A phenylalanine on a loop is the most distinctive residue of this site on the Bacillaceae UPF0311 protein AXY_18740, where hydrophobic side chains lie beside a patch of charged ones. The binder was a 70-residue minibinder that faced the site with two helices. Every complex described here was a computer model, so all binding outcomes are predictions rather than measurements.

Target sequence: MNFKGELVMELYVHCDPALEIGDMFDGNKKVIPIVGGSFEGPNIKGEVLPGGADWNVTRPDGSSEVWARYTLKADDGTLILVTNQGKLVPKPSAGEEDKPFNFKEDMYAYTVPSFEVSDEKYNWLNNSMFIGTLDLDPKGVHLHFYKIV

Starting binder: EEESEDDREEREEEDEEQRRPNLLEIFSLLLDIVGGYAKRYSKDGDDDGRRKARRFMRKVRRWLRDLAAQ

The two are predicted to dock like this:
Amino acid sequence: MNFKGELVMELYVHCDPALEIGDMFDGNKKVIPIVGGSFEGPNIKGEVLPGGADWNVTRPDGSSEVWARYTLKADDGTLILVTNQGKLVPKPSAGEEDKPFNFKEDMYAYTVPSFEVSDEKYNWLNNSMFIGTLDLDPKGVHLHFYKIV
Amino acid sequence: EEESEDDREEREEEDEEQRRPNLLEIFSLLLDIVGGYAKRYSKDGDDDGRRKARRFMRKVRRWLRDLAAQ
Repeated sequence: MNFKGELVMELYVHCDPALEIGDMFDGNKKVIPIVGGSFEGPNIKGEVLPGGADWNVTRPDGSSEVWARYTLKADDGTLILVTNQGKLVPKPSAGEEDKPFNFKEDMYAYTVPSFEVSDEKYNWLNNSMFIGTLDLDPKGVHLHFYKIV
Repeated sequence: EEESEDDREEREEEDEEQRRPNLLEIFSLLLDIVGGYAKRYSKDGDDDGRRKARRFMRKVRRWLRDLAAQ
């Protein structure tokens, strides 16, 4: 079975330095505050609002689990809740060659975002499943969300 | 002495550029990931795995130094 993804959003998420919670039995925990950003897609665009965070866990093997909760504000004023869960894991090949680090080449980084919005013109956000890709960029955490079709 | 409007705008632009903390957030997360990866391979006792772990650590530390130098 083959899945197809249609790009619906590109985001740059701005974060403050992590609040270091510390080591627990299941990993090292951080709270990474989300302080702003932007998003743009074919049918919606706007801003990432402050007040959210990534409640992040890095397991002892170096794999990281993202659990982010935040709010988007579309240009028309509509507010959208986001929960974005994902995994950031070094690929086995990350240390095989001595070439410059490249996040896309060295990291397996994917998410599964979900949305809640009351305005029915954005009901396609409520009624679809999505896959996200995650990259790191000087402008912020760089994400692309794809609707599964 | 009061600051001119041009001086205030210029200083505000400099402050906004200096307040781009995304690199610090990137550093913290990547350092933890690299540390875990290195511990995993160093404990396996495999010479190939230890070489991979050292190489990955070196790559990420170099990348972080390059970003900090910007």

Each round made one substitution in the baseline, the best design up to that point.

## Round 1: L24F

L24F, in the binder's first helix, left predicted binding about the same. Neither leucine nor phenylalanine held a steady contact with the target, so the ring apparently added bulk where nothing could use it.

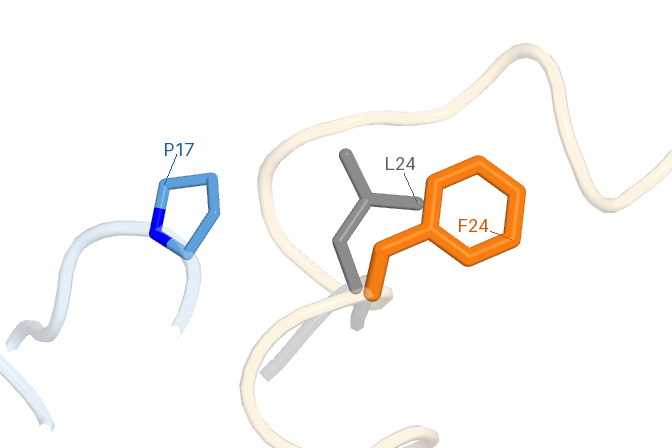
L24F near target P17, with the old side chain in gray, the new one in orange and target residues in blue. In every panel, a dashed line is a polar contact in that particular model; the discussion ignores those that don't recur across predictions.

## Round 2: N22H

N22H, also in the first helix, was computed to be neutral. Asparagine had hydrogen-bonded to the backbone of target C15. Histidine bonded to C15 through its own backbone and also to the backbone of target P138, probably trading one polar arrangement for an equivalent one.

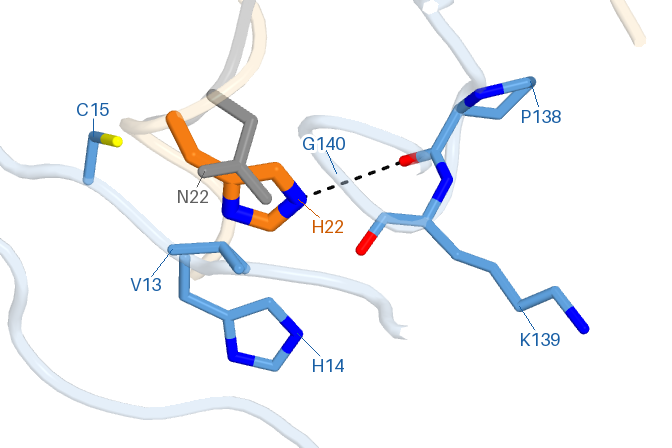
N22H with target V13, H14, C15, P138, K139 and G140.

## Round 3: V60T

In the second helix, V60T made little predicted difference. Threonine, close to valine in shape, still lay against target F101. Elsewhere, binder F27 replaced I26 against target L136, among other shifts in first-helix packing.

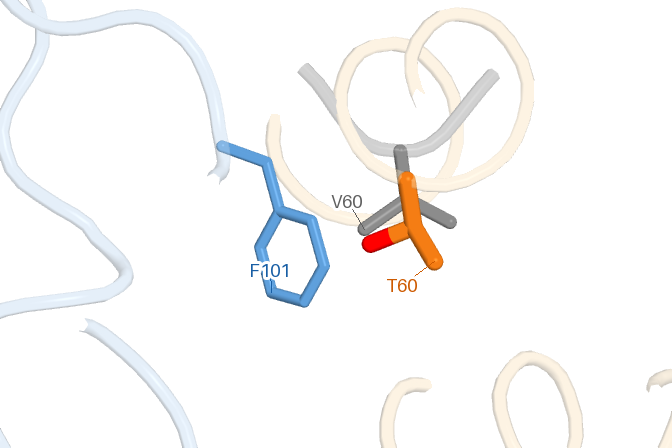
V60T beside target F101.

## Round 4: W63M

W63M brought no clear change in predicted binding. Tryptophan had rested on target F101 from the second helix, and methionine did too. A flexible hydrophobic chain could apparently stand in for the aromatic ring.

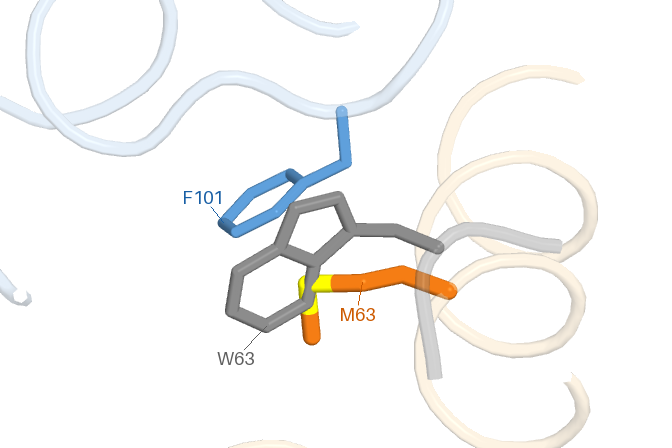
W63M beside target F101.

## Round 5: Y37N

Y37N, in the first helix, gave a predicted loss and was dropped. Tyrosine had packed against target P90, whereas with asparagine the binder could not be placed reliably. Aromatic faces pair well with proline rings, and a short amide probably could not supply that surface.

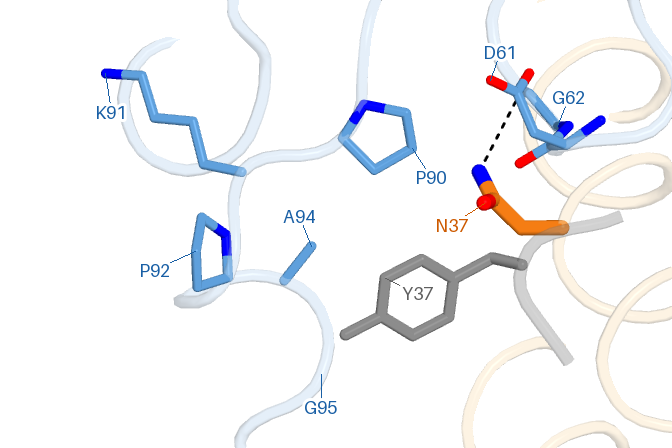
Y37N with target D61, G62, P90, K91, P92, A94 and G95.

## Round 6: V60G

Predicted binding held steady with V60G. Glycine only grazed target F101, where valine had packed, and the binder shifted. Binder I26 left target L136, while binder Y37 gained hydrogen bonds to the backbone of target P92 and G95, which may have compensated.

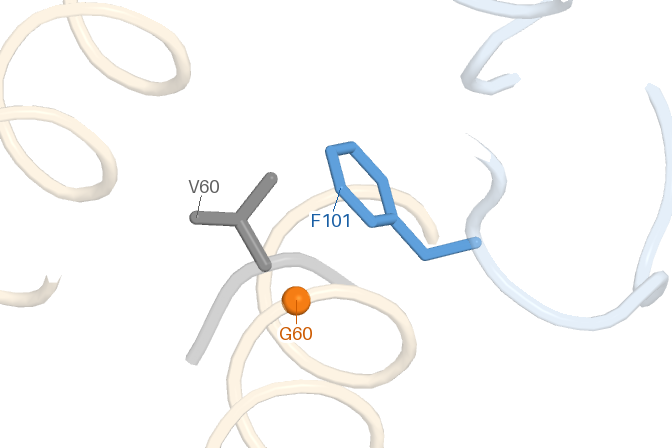
V60G beside target F101.

## Round 7: L24P

L24P was computed to be neither favorable nor unfavorable. Like leucine, proline made no lasting target contact. It can disrupt a helix, but was perhaps tolerated because this position lies near the start of one.

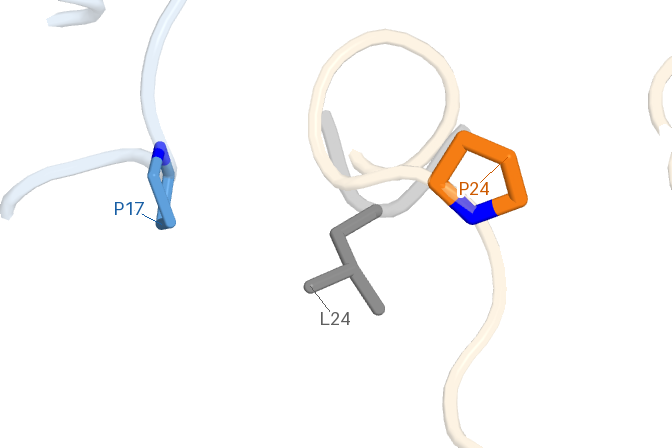
L24P near target P17.

## Round 8: E25R

E25R reversed a charge in the first helix with no appreciable predicted effect. Glutamate had packed against target C15, D16 and I32, while arginine lay against P17 instead. It formed no salt bridge with D16, which may be why the positive charge earned nothing. The starting design remained the baseline.

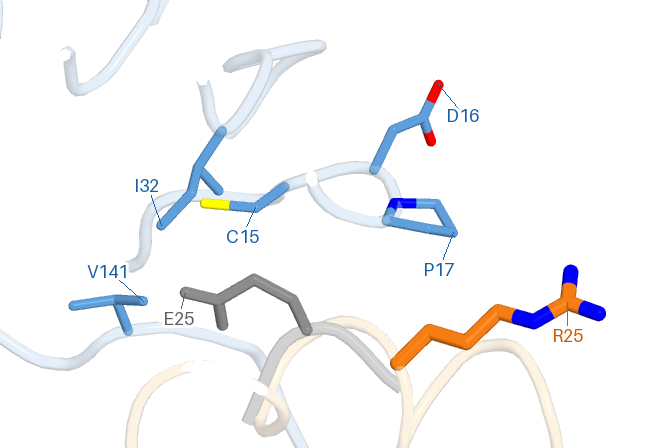
E25R with target C15, D16, P17, I32 and V141.

## Round 9: K59R

K59R, in the second helix, produced a large predicted gain. Lysine had hydrogen-bonded to the backbone of target A94 and packed on F101. Arginine kept those contacts, added hydrogen bonds to the backbone of target K99 and P100, packed against K99 and formed a salt bridge with D106.

Both residues are positive, so the advantage probably came from arginine's flat guanidinium group, which can donate hydrogen bonds in several directions and hold a loop's carbonyls together with an acid. Binder N22 also gained contacts with target V13, H14 and P138. K59R was carried into the baseline.

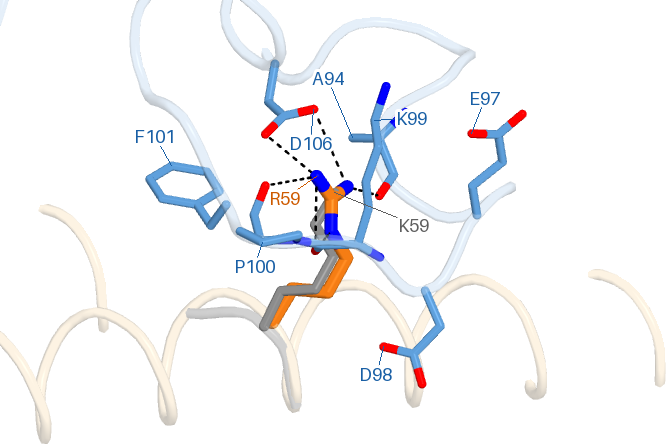
K59R with target A94, E97, D98, K99, P100, F101 and D106.

## Round 10: L64I

L64I, in the second helix, was computed to be strongly unfavorable. Neither side chain touched the target consistently, so direct contacts did not explain the result. Farther away, binder N22 lost hydrogen bonds to target V13 and C15, and binder R20 left target P138. Isoleucine branches close to the backbone and may have disturbed the binder's own packing.

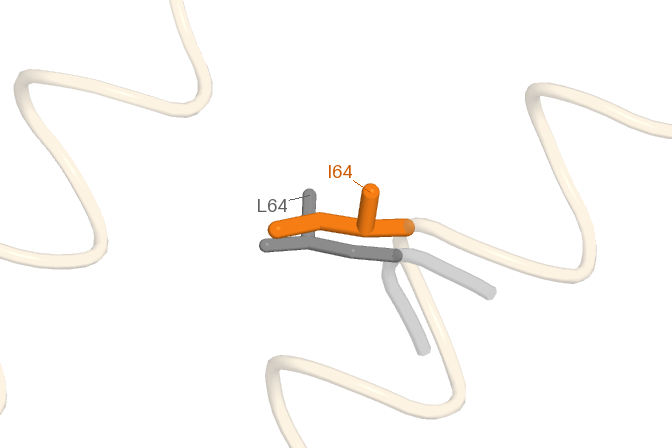
L64I, with no target residue close enough to be drawn.

## Round 11: D32H

A large predicted loss followed D32H in the first helix. Aspartate had formed a salt bridge with target K30 and packed on T58, despite sitting near the like-charged E20. With histidine, no dependable binding arrangement emerged. The bulkier, mostly neutral ring would relieve that repulsion, but the salt bridge and compact fit seem to have mattered more.

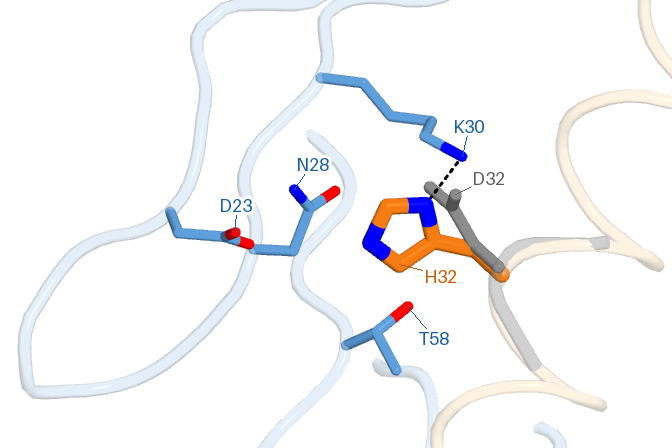
D32H with target D23, N28, K30 and T58.

## Round 12: S28G

S28G, a turn earlier in that helix, also gave a steep predicted loss. Serine had hydrogen-bonded to target E20 and K30, whereas glycine merely brushed K30. Binder P21 lost target H14, and binder N22 lost P138. Removing the hydroxyl probably released a polar anchor, and glycine may also have loosened the helix.

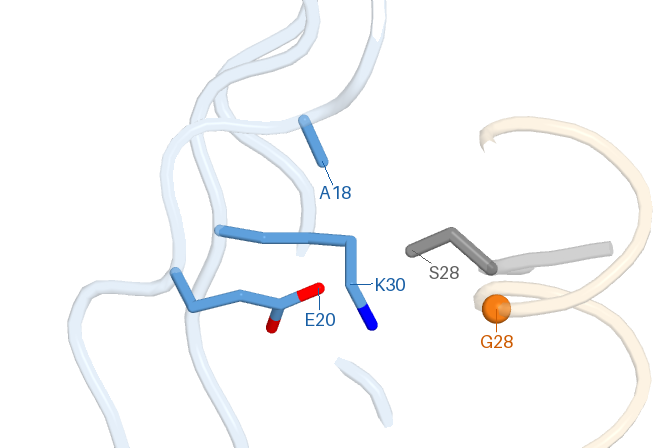
S28G with target A18, E20 and K30.

## Round 13: W63I

W63I was computed to be highly unfavorable. Tryptophan's packing on target F101 gave way to a complex too uncertain to interpret. Since methionine had been tolerated, albeit on the earlier baseline, the likely problem was isoleucine's short, branched shape rather than the missing ring.

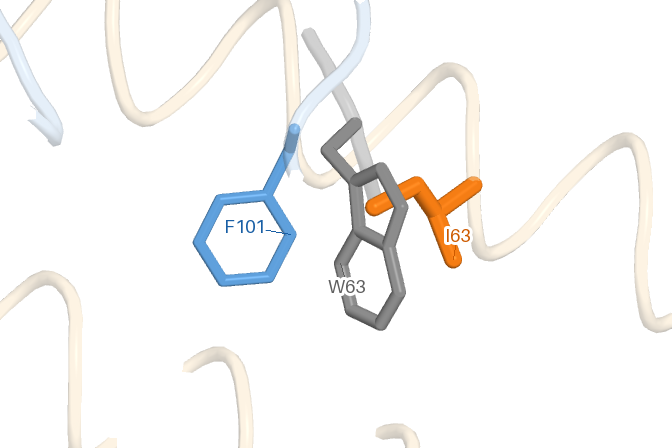
W63I beside target F101.

## Round 14: E25A

E25A yielded a predicted gain. Glutamate had packed on target C15 and I32, while alanine only skimmed these and the neighboring D16 and P17. Binder Q18 now reached target H14, and binder R19 and N22 made new contacts with P138, although R20 and P21 lost contacts.

Alanine favors helices, and its small size may have let this end of the binder settle differently. Removing negative charge seems an incomplete explanation, because arginine had not helped on the earlier baseline. E25A joined K59R in the baseline.

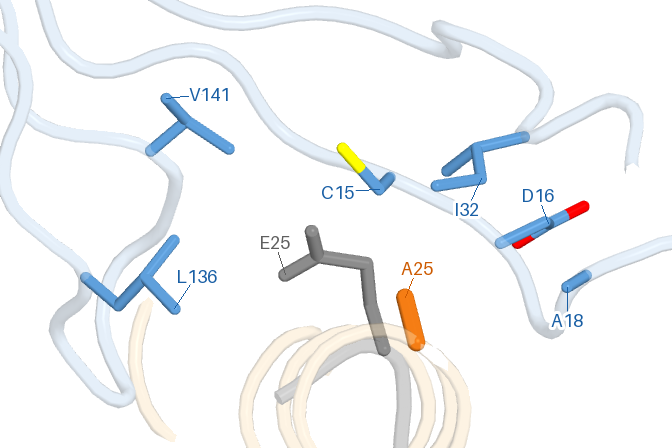
E25A with target C15, D16, A18, I32, L136 and V141.

## Round 15: L24A

With L24A, predicted binding was essentially unchanged. Leucine by now lay against target P17, and alanine kept that contact, suggesting that the extra carbons contributed little. The baseline retained leucine.

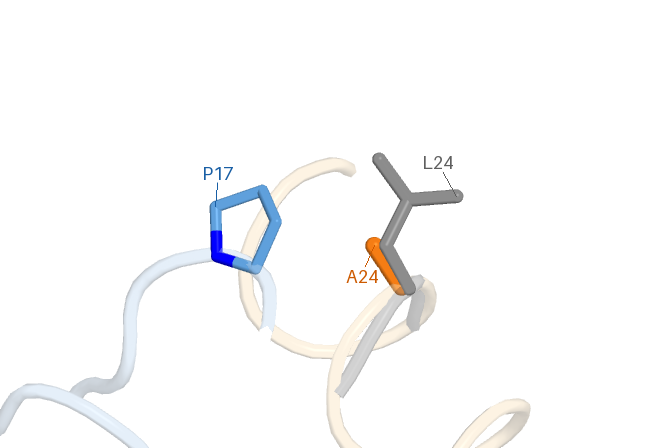
L24A beside target P17.

## Round 16: G36A

G36A, in the first helix, brought neither a predicted gain nor a loss, and was not kept. Glycine had lightly touched target P60, D61 and G62, and alanine was similarly glancing against target T58, R59, P60 and G62. The methyl group apparently fitted without adding useful packing.

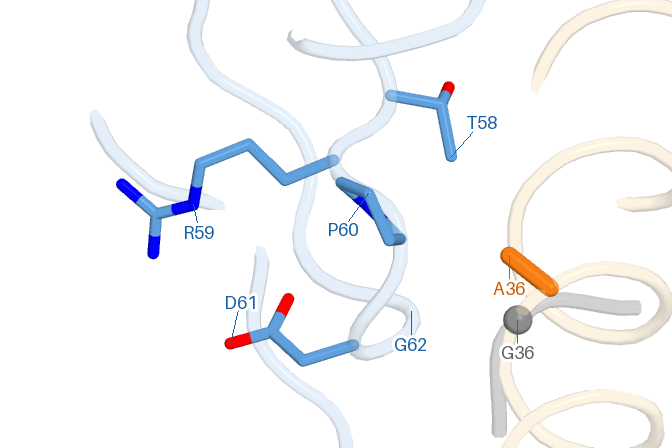
G36A with target T58, R59, P60, D61 and G62.

## Round 17: P21K

P21K, at the start of the first helix, was computed to be favorable. Proline had made only faint contact with target C15, D16 and P17. Lysine packed along D16 and P17 and formed a salt bridge with D16. Its long chain and positive tip plausibly suited this exposed, acidic loop, and the substitution was kept.

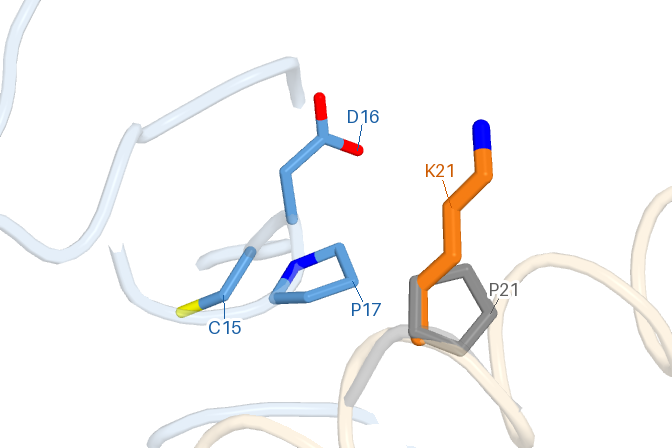
P21K with target C15, D16 and P17.

## The final design

The best design combined K59R, E25A and P21K, a large predicted gain over the start, with a confidently modeled interface.

Final binder: EEESEDDREEREEEDEEQRRKNLLAIFSLLLDIVGGYAKRYSKDGDDDGRRKARRFMRRVRRWLRDLAAQ

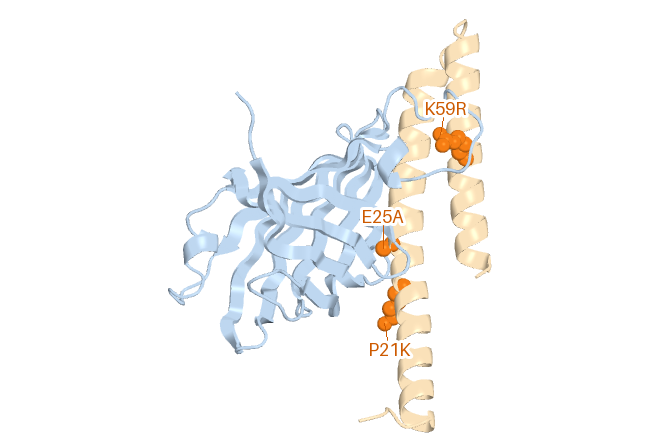
The whole final complex, with the target in pale blue, the binder in pale orange and side chains that differ from the start as orange spheres.

## What this target wants

The predictions favor arginine at binder position 59, linking the target's loop backbone to D106 while packing on F101. They also favor a large or long hydrophobic side chain at 63 against F101, and tyrosine at 37 against target P90. Binder L30, I33 and F56 completed this hydrophobic face in the model, but were never substituted.

On the polar side, the predictions favor serine at 28 and aspartate at 32, facing target E20 and K30, along with lysine at 21 for target D16 and a small alanine at 25. Positions 22, 24, 36 and 60 tolerated the replacements tried.

The computed results argue against asparagine at 37, glycine at 28, histidine at 32, and isoleucine at 63 or 64, even though position 64 had no steady contact with the target.